Researcher: The target is a helix-turn-helix DNA-binding domain protein: MSDNQATDGPRFPHVHVELVGQDGNAMSIIGRVAAALRGGGADTREVNQFVNEAMSGDYDNVIATACRWVEVS

The starting nanobody, numbered sequentially, is: QVQLQESGGGLVQAGGSLRLSCAASGRDSSSLLMGWFRQAPGKEREFVTAITSSGGKTNYADSVKGRFTISRDNAKNTAYLQMNSLKPEDTAVYYCAGLDVYRYRGGEPIEYWGQGTQVTVSS

Backbone model:
């Protein structure tokens, strides 16, 4: 085990997002994840946190943030 | 219904500058994540940059970092793209886009698009 946390999966593990066909499109990725989070029970504060986290870096950060919040396929 | 209208495109010499504007109108248009995309002839539309509704966070494609700056004026409900050090490869139709991160329909995000403005950079 590489760390001591039992919750190494995404913050909303029951929320699944497909990102196929969204290469290089940071806004589309953010939109799809935000919509899925709201559908999966995230409140407005949590969605805003996701958006700000995703937007805090480059495109790779958008992908990395999506994977930290939802199950990406 | 949100509507987006781009302006500011035109012909400019390489090394020059242009500033594009995207005026948003309609209900909830002030809460949009806004951004710019571009499409050159024969190429797929590509992401250029985005800015959060507050204006506090931005994201840039690698090809434009250091040359382009996105900003917004929420009093005018308008996003701006300042394009500096323009190159012939920046020639494209530039589209404004808006995304409602808080509302969705059928599990899909709600996206708005402008009609595009032509930018042509001559050598």
């Amino acid at each position: 085990m590489s760390d001591n946390q039992a919750t190494d999966g995404p913050r909303f593990p029951h929320v699944h997002v497909e990102l196929v066909g969204q290469d290089g499109n940071a806004m589309s990725i953010i939109g799809r994840v935000a919509a899925a989070l709201r559908g999966g029970g995230a409140d407005t504060r949590e969605v805003n946190q996701f958006v700000n986290e995703a937007m805090s870096g480059d495109y790779d950060n958008v992908i990395a943030t999506a994977c930290r919040w939802v199950e990406v396929s | 219904q949100v509507q987006l209208q781009e302006s500011g495109g035109g012909l400019v010499q390489a090394g020059g500058s242009l500033r594009l504007s995207c005026a948003a109108s309609g209900r909830d248009s002030s809460s949009l994540l806004m951004g710019w995309f571009r499409q050159a002839p024969g190429k797929e539309r590509e992401f250029v940059t985005a800015i959060t509704s507050s204006g506090g966070k931005t994201n840039y494609a690698d090809s434009v970092k250091g040359r382009f700056t996105i900003s917004r004026d929420n009093a005018k409900n308008t996003a701006y793209l300042q394009m500096n050090s323009l190159k012939p490869e920046d020639t494209a139709v530039y589209y404004c886009a808006g995304l409602d991160v808080y509302r969705y329909r059928g599990g899909e995000p709600i996206e708005y698009w402008g009609q595009g403005t032509q930018v042509t950079v001559s050598s």

Modeller: All structures and binding effects here are predicted from computer-generated interfaces, not measured.

Researcher: What does Lys57Asn + Tyr104Ser do?

Modeller: It outperforms the start in silico and becomes the working design. In CDR2, Asn57 keeps lysine's contact with target Met55 and adds Ser56. In CDR3, Ser104 largely gives up tyrosine's contacts with target Ala35 and Arg38. Neither edit can be credited alone.

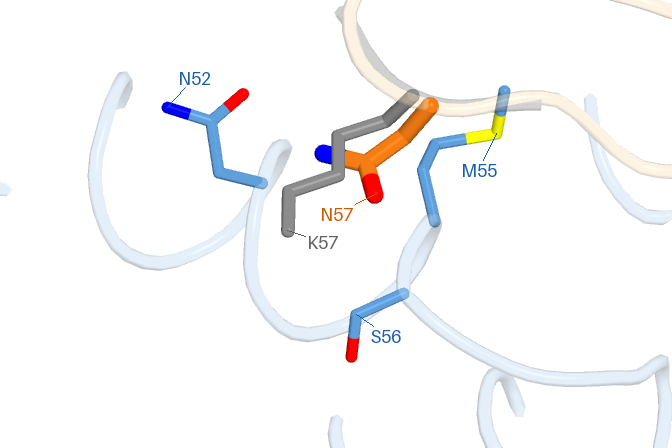
Lys57Asn beside target Asn52, Met55 and Ser56, with the old side chain gray, the new orange and the target blue. Only one of the repeated predictions is pictured each time, with dashes for its possible hydrogen bonds; the text counts only contacts that most of the models share.

Researcher: And Ser31Ile, in CDR1?

Modeller: Predicted affinity falls. Neither side chain holds a contact with the target, but nearby contacts shift: binder Leu99 loses target Ile30 and Gly31, and binder Val101 trades target Val51 for Ala35. The effect looks indirect.

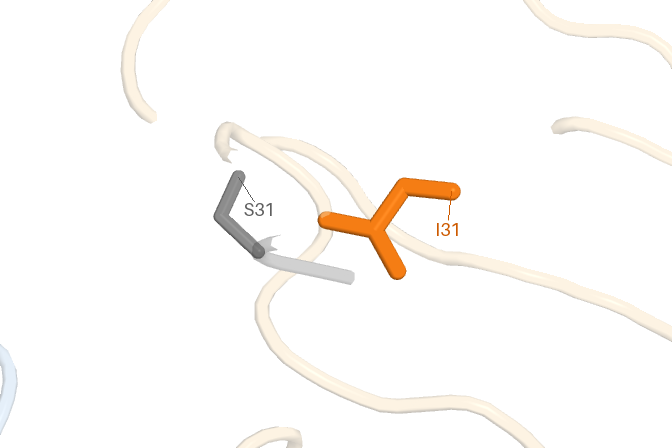
Ser31Ile, with no target residue close enough to draw.

Researcher: What about Gly35Tyr + Asn57Ser?

Modeller: The design underperforms badly in silico, with no reliable placement on the target. Binder Gly35 lies at the edge of target Met27, where a tyrosine ring may not fit. Binder Asn57, which touches target Met55 and Ser56, changes too, so the cause is uncertain.

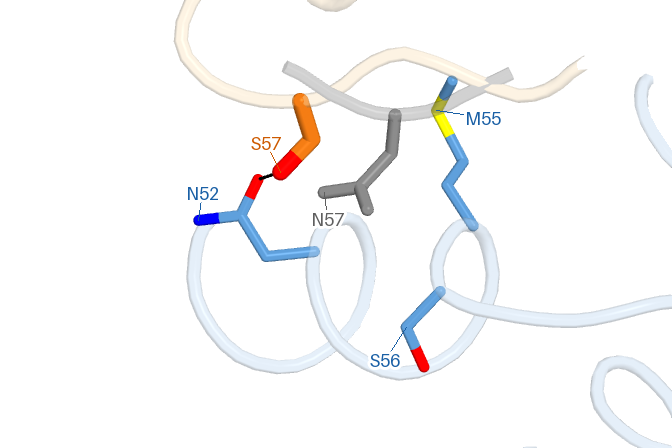
Asn57Ser near target Asn52, Met55 and Ser56.

Researcher: How does Leu33Lys + Gly98Ser + Val101Asp fare?

Modeller: Predicted affinity falls sharply, and the binding mode is again unresolved. In the working design, Leu33 rests against target Met27, Ile30 and Met55, Val101 meets target Val51, and Gly98 grazes target Met27. Burying two charges against that greasy surface is probably costly.

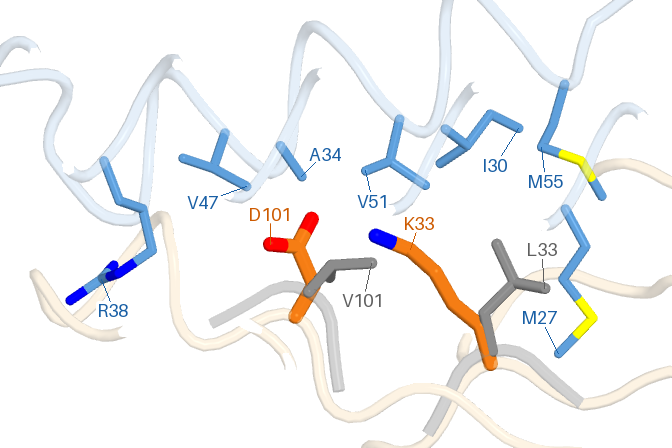
Leu33Lys and Val101Asp overlaid on the earlier pose, near target Met27, Ile30, Val51 and Met55.

Researcher: What happens with Ala50Pro, in CDR2?

Modeller: It underperforms in silico. Proline presses closer to target Met55 than alanine does, but binder Phe37 loses target Met27 and binder Asn59 loses Met55. Proline lacks a backbone NH and may distort the strand, which a new salt bridge from binder Glu108 to target Arg32 apparently cannot offset.

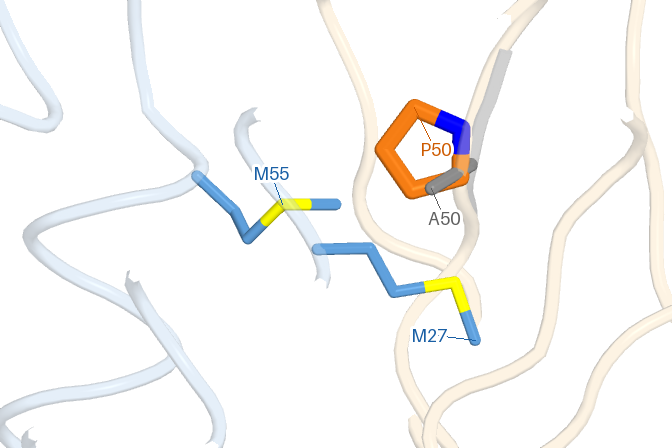
Ala50Pro beside target Met27 and Met55.

Researcher: And Pro109Gly, in CDR3?

Modeller: Predicted affinity rises, making this the working design. Proline lies against target Gly31, whereas glycine only brushes target Ser28. However, binder Ser104 gains a backbone hydrogen bond to target Arg38, and binder Ile110 reaches target Met27. A smaller, more flexible residue may let the loop settle against the helix.

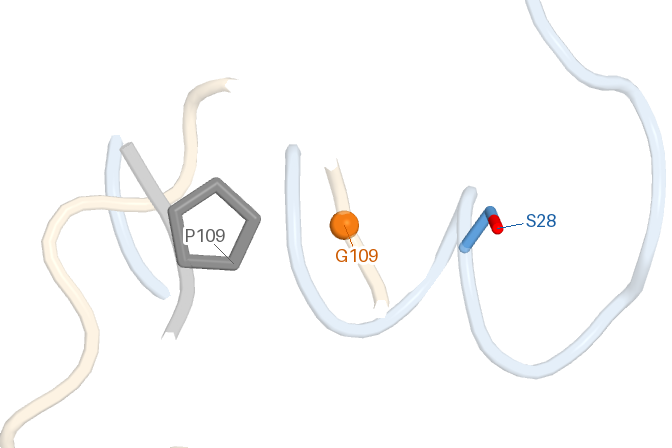
Pro109Gly near target Ser28.

Researcher: What does Gly98Gln do?

Modeller: It underperforms by a wide margin in silico. Both residues only skim target Met27, but binder Phe47 loses target Ala26, binder Ala50 loses target Met55, and binder Asn59 loses its hydrogen bond to target Asp58. A side chain at the base of CDR3 may tilt the binder, despite some new contacts elsewhere.

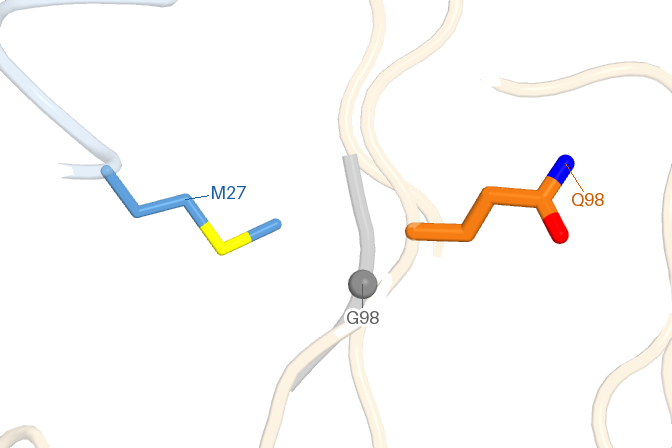
Gly98Gln near target Met27.

Researcher: How about Ile51Gly, in CDR2?

Modeller: Predicted affinity drops steeply. Either residue has only marginal contact with target Met55, though neighbouring binder Ala50 now loses its hold on that methionine. This isoleucine usually points into the nanobody's core, so removing it may loosen CDR2.

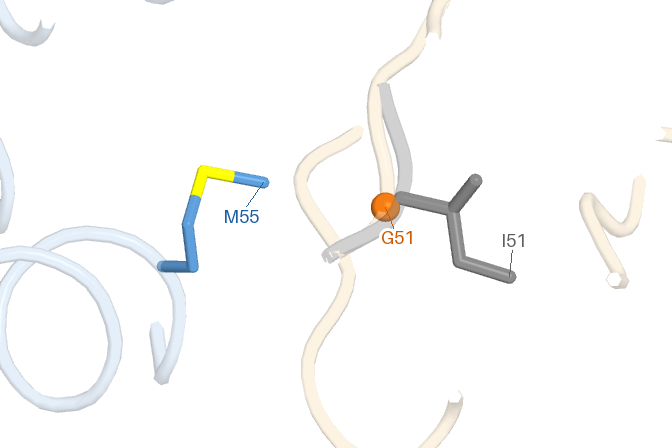
Ile51Gly near target Met55.

Researcher: And Ile110Leu?

Modeller: The design underperforms in silico. In CDR3, isoleucine touches target Met27, while leucine finds no lasting partner. They are equally large and similarly hydrophobic, so the branching pattern probably matters.

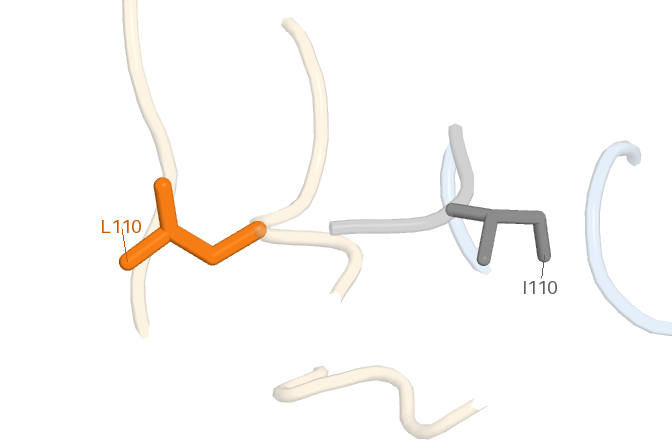
Ile110Leu, with no target residue close enough to draw.

Researcher: What comes of Val101Met?

Modeller: A large fall in predicted affinity. Valine nestles among target Ala34, Val47 and Val51. Methionine keeps Val51, reaches Ile30 and makes a backbone hydrogen bond to Arg38, but leaves the other two, and binder Tyr102 also loses Val47. This hollow seems to suit a compact side chain.

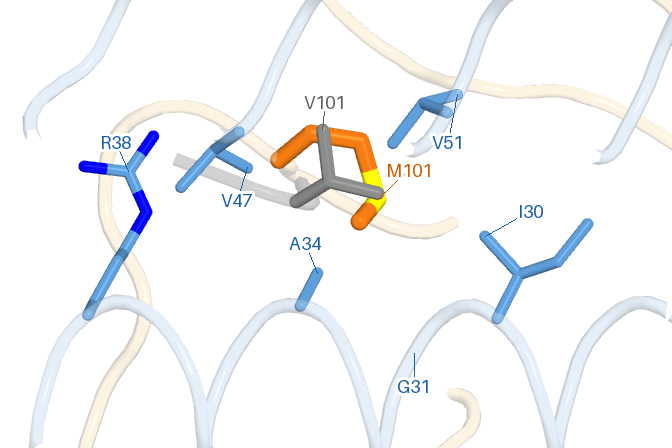
Val101Met among target Ile30, Ala34, Arg38, Val47 and Val51.

Researcher: What about Ile51Met + Ser104Gln?

Modeller: Together they underperform in silico. Gln104 keeps serine's backbone hydrogen bond to target Arg38, and Met51 stays peripheral to target Met55. Binder Ala50 loses Met55, as it does with Ile51Gly, which suggests position 51 is responsible without isolating it.

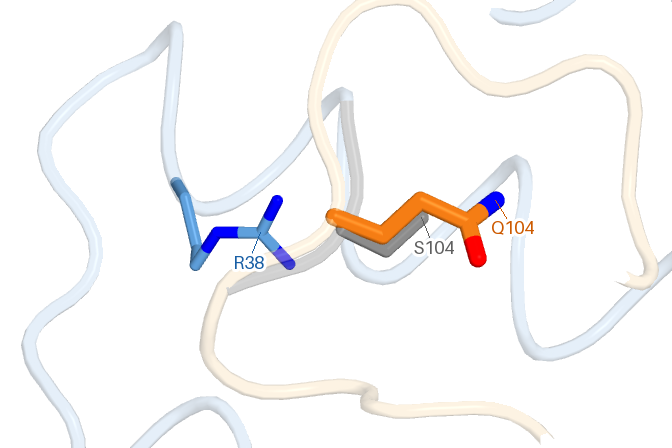
Ser104Gln beside target Arg38.

Researcher: And Ser104Tyr, restoring the original residue?

Modeller: Predicted affinity is essentially unchanged, so the working design keeps serine. Tyrosine adds contact with target Gly31 and retains the hydrogen bond to target Arg38. That bond uses the binder's backbone, which may explain why such different side chains serve equally.

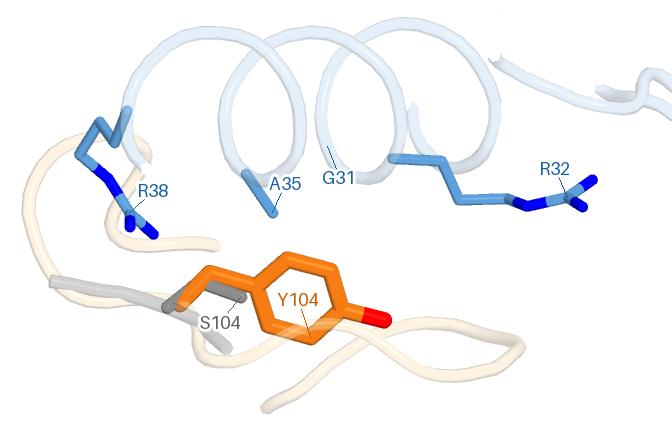
Ser104Tyr near target Gly31, Arg32, Ala35 and Arg38.

Researcher: How does Gly109Tyr fare?

Modeller: Predicted affinity falls. Where glycine hardly meets the target, tyrosine covers target Gly31, Arg32 and Ala35, but binder Ile110 loses target Met27. As with proline, a side chain here may keep the loop from seating well.

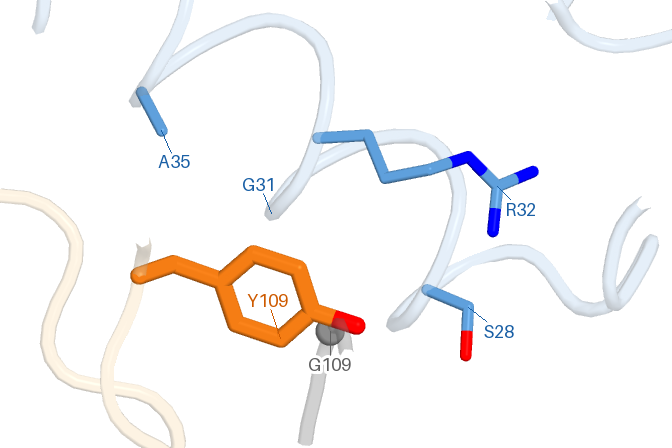
Gly109Tyr near target Ser28, Gly31, Arg32 and Ala35.

Researcher: What does Met34Tyr + Arg103Gly + Ile110Leu do?

Modeller: It underperforms heavily in silico. Leu110 again loses target Met27. Binder positions 34 and 103 remain on the fringes of target Met27 and Arg38 respectively, so contacts don't explain the larger drop. Tyrosine might crowd the nanobody's core, or glycine might slacken CDR3.

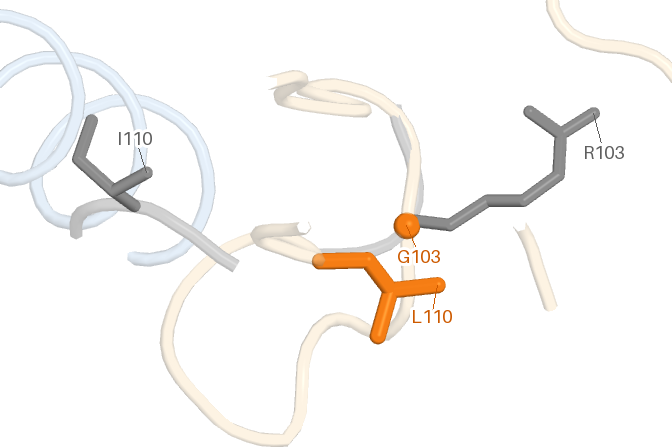
Ile110Leu and Arg103Gly, with no target residue close enough to draw.

Researcher: And the reversion Asn57Lys?

Modeller: The two designs are about level in silico, and Asn57 stays. Both side chains lie against target Met55, so that contact seems to need neither the amide nor the charge.

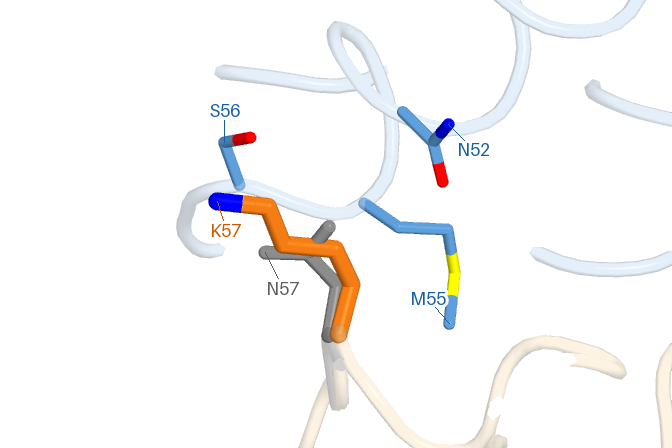
Asn57Lys beside target Asn52, Met55 and Ser56.

Researcher: What happens with Asn59Pro + Arg103Met?

Modeller: Predicted affinity falls a long way. Pro59 still touches target Met55 but cannot make asparagine's hydrogen bonds to the backbone of target Gly57 and Asp58. Met103 loses arginine's faint contact with target Arg38, and binder Ile110 leaves target Met27. The missing bonds are a plausible cause, though the edits are not separated.

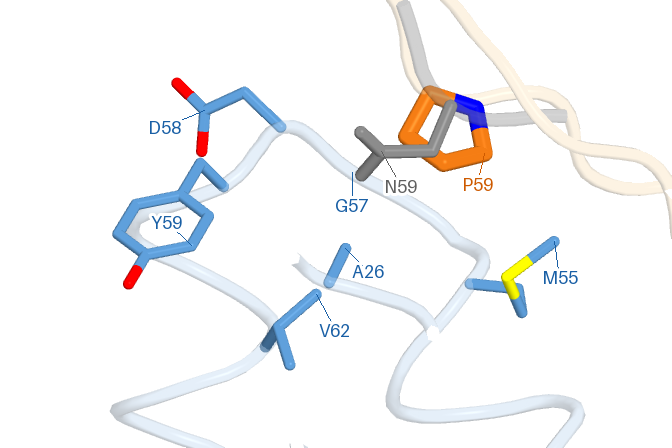
Asn59Pro near target Met55, Gly57, Asp58 and Tyr59.

Researcher: How about Tyr102Lys + Ser104Asp + Gly109Ala?

Modeller: This design underperforms in silico. Binder Tyr102 lies across target Thr44, Val47 and Asn48 and hydrogen-bonds to Asn48 and Arg38, while lysine keeps only a glancing contact with Arg38. Asp104 forms a salt bridge with that arginine and Ala109 touches target Gly31, apparently too little to compensate.

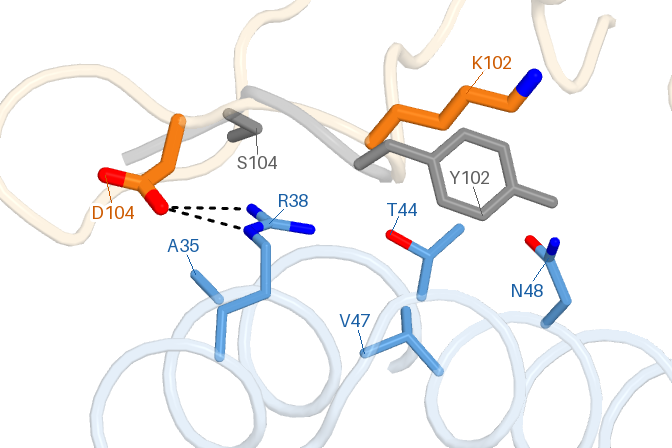
Tyr102Lys and Ser104Asp near target Arg38, Thr44, Val47 and Asn48.

Researcher: And Tyr102Arg + Gly109Ala + Ile110Leu?

Modeller: Predicted affinity falls. Arg102 keeps the backbone bond to target Arg38 and the contact with Thr44, but loses Val47 and Asn48. Ala109 meets target Gly31, and Leu110 lets go of target Met27. Leu110 is unfavorable alone, so arginine's share is unclear.

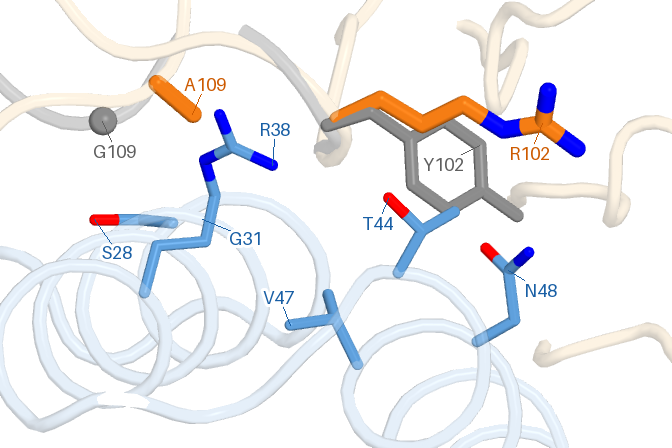
Tyr102Arg and Gly109Ala near target Gly31, Arg38, Thr44, Val47 and Asn48.

Researcher: What does Gly55Glu + Asn57Lys + Glu111Phe do?

Modeller: It outperforms the working design in silico and replaces it. Binder positions 55 and 111 previously had no stable contacts. Now Glu55 and Lys57 meet target Asn52, and binder Thr52 and Ser54 gain hydrogen bonds to target Asn52 and Asn48. Phe111 covers target Met27 and Ser28, while binder Ala97 and Ile110 leave Met27 and Ser104 loses its bond to target Arg38. Asn57Lys is neutral alone, which points to the other edits or the combination.

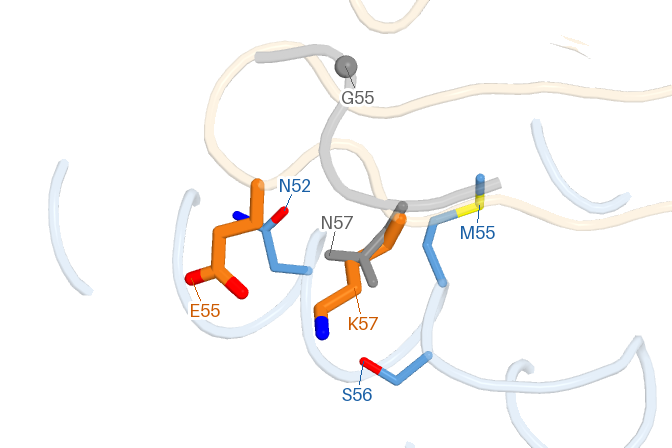
Asn57Lys and Gly55Glu near target Asn52, Met55 and Ser56.

Researcher: Which design is best overall?

Modeller: That one, with a confidently modelled interface and predicted affinity far above the start. Its net edits are Gly55Glu + Tyr104Ser + Pro109Gly + Glu111Phe: QVQLQESGGGLVQAGGSLRLSCAASGRDSSSLLMGWFRQAPGKEREFVTAITSSEGKTNYADSVKGRFTISRDNAKNTAYLQMNSLKPEDTAVYYCAGLDVYRSRGGEGIFYWGQGTQVTVSS

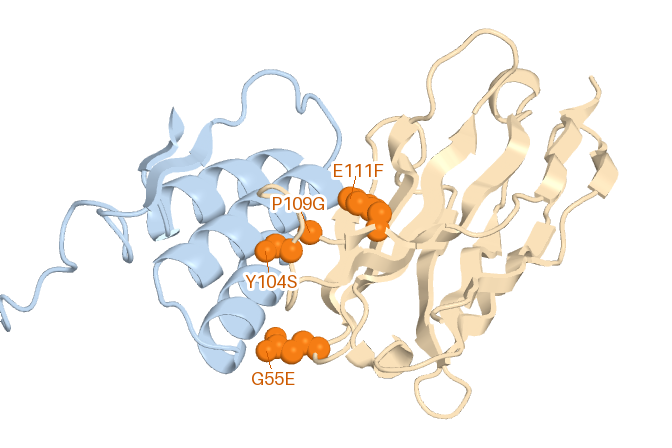
The final complex, target pale blue and binder pale orange, with side chains that differ from the start as orange spheres.

Researcher: What does this target want from a binder?

Modeller: The predictions favor hydrophobic cover for target Met27, Ile30 and Met55, shared among binder Leu33, Phe37, Phe47, Ala50, Leu99 and Phe111. They favor a compact valine at binder position 101, against target Ala34, Val47 and Val51, and a tyrosine at 102, whose ring and hydroxyl suit target Val47 and Asn48.

Polar groups hold the rim. Binder Asn59 bonds to the backbone of target Gly57 and Asp58, binder Thr52 and Ser54 bond to target Asn52, and binder Glu108 pairs with target Arg32. Glycine is preferred at binder position 109, where it ends up making a backbone hydrogen bond with target Gly31. Positions 57 and 104 are more tolerant.

The predictions argue against bulk at binder positions 98 and 109, a longer side chain at 101, proline at 50 and removing the side chain of Ile51. Less certainly, since these come with other edits, they discourage charges on the hydrophobic patch, a large residue at 35 and replacing Asn59 or Tyr102.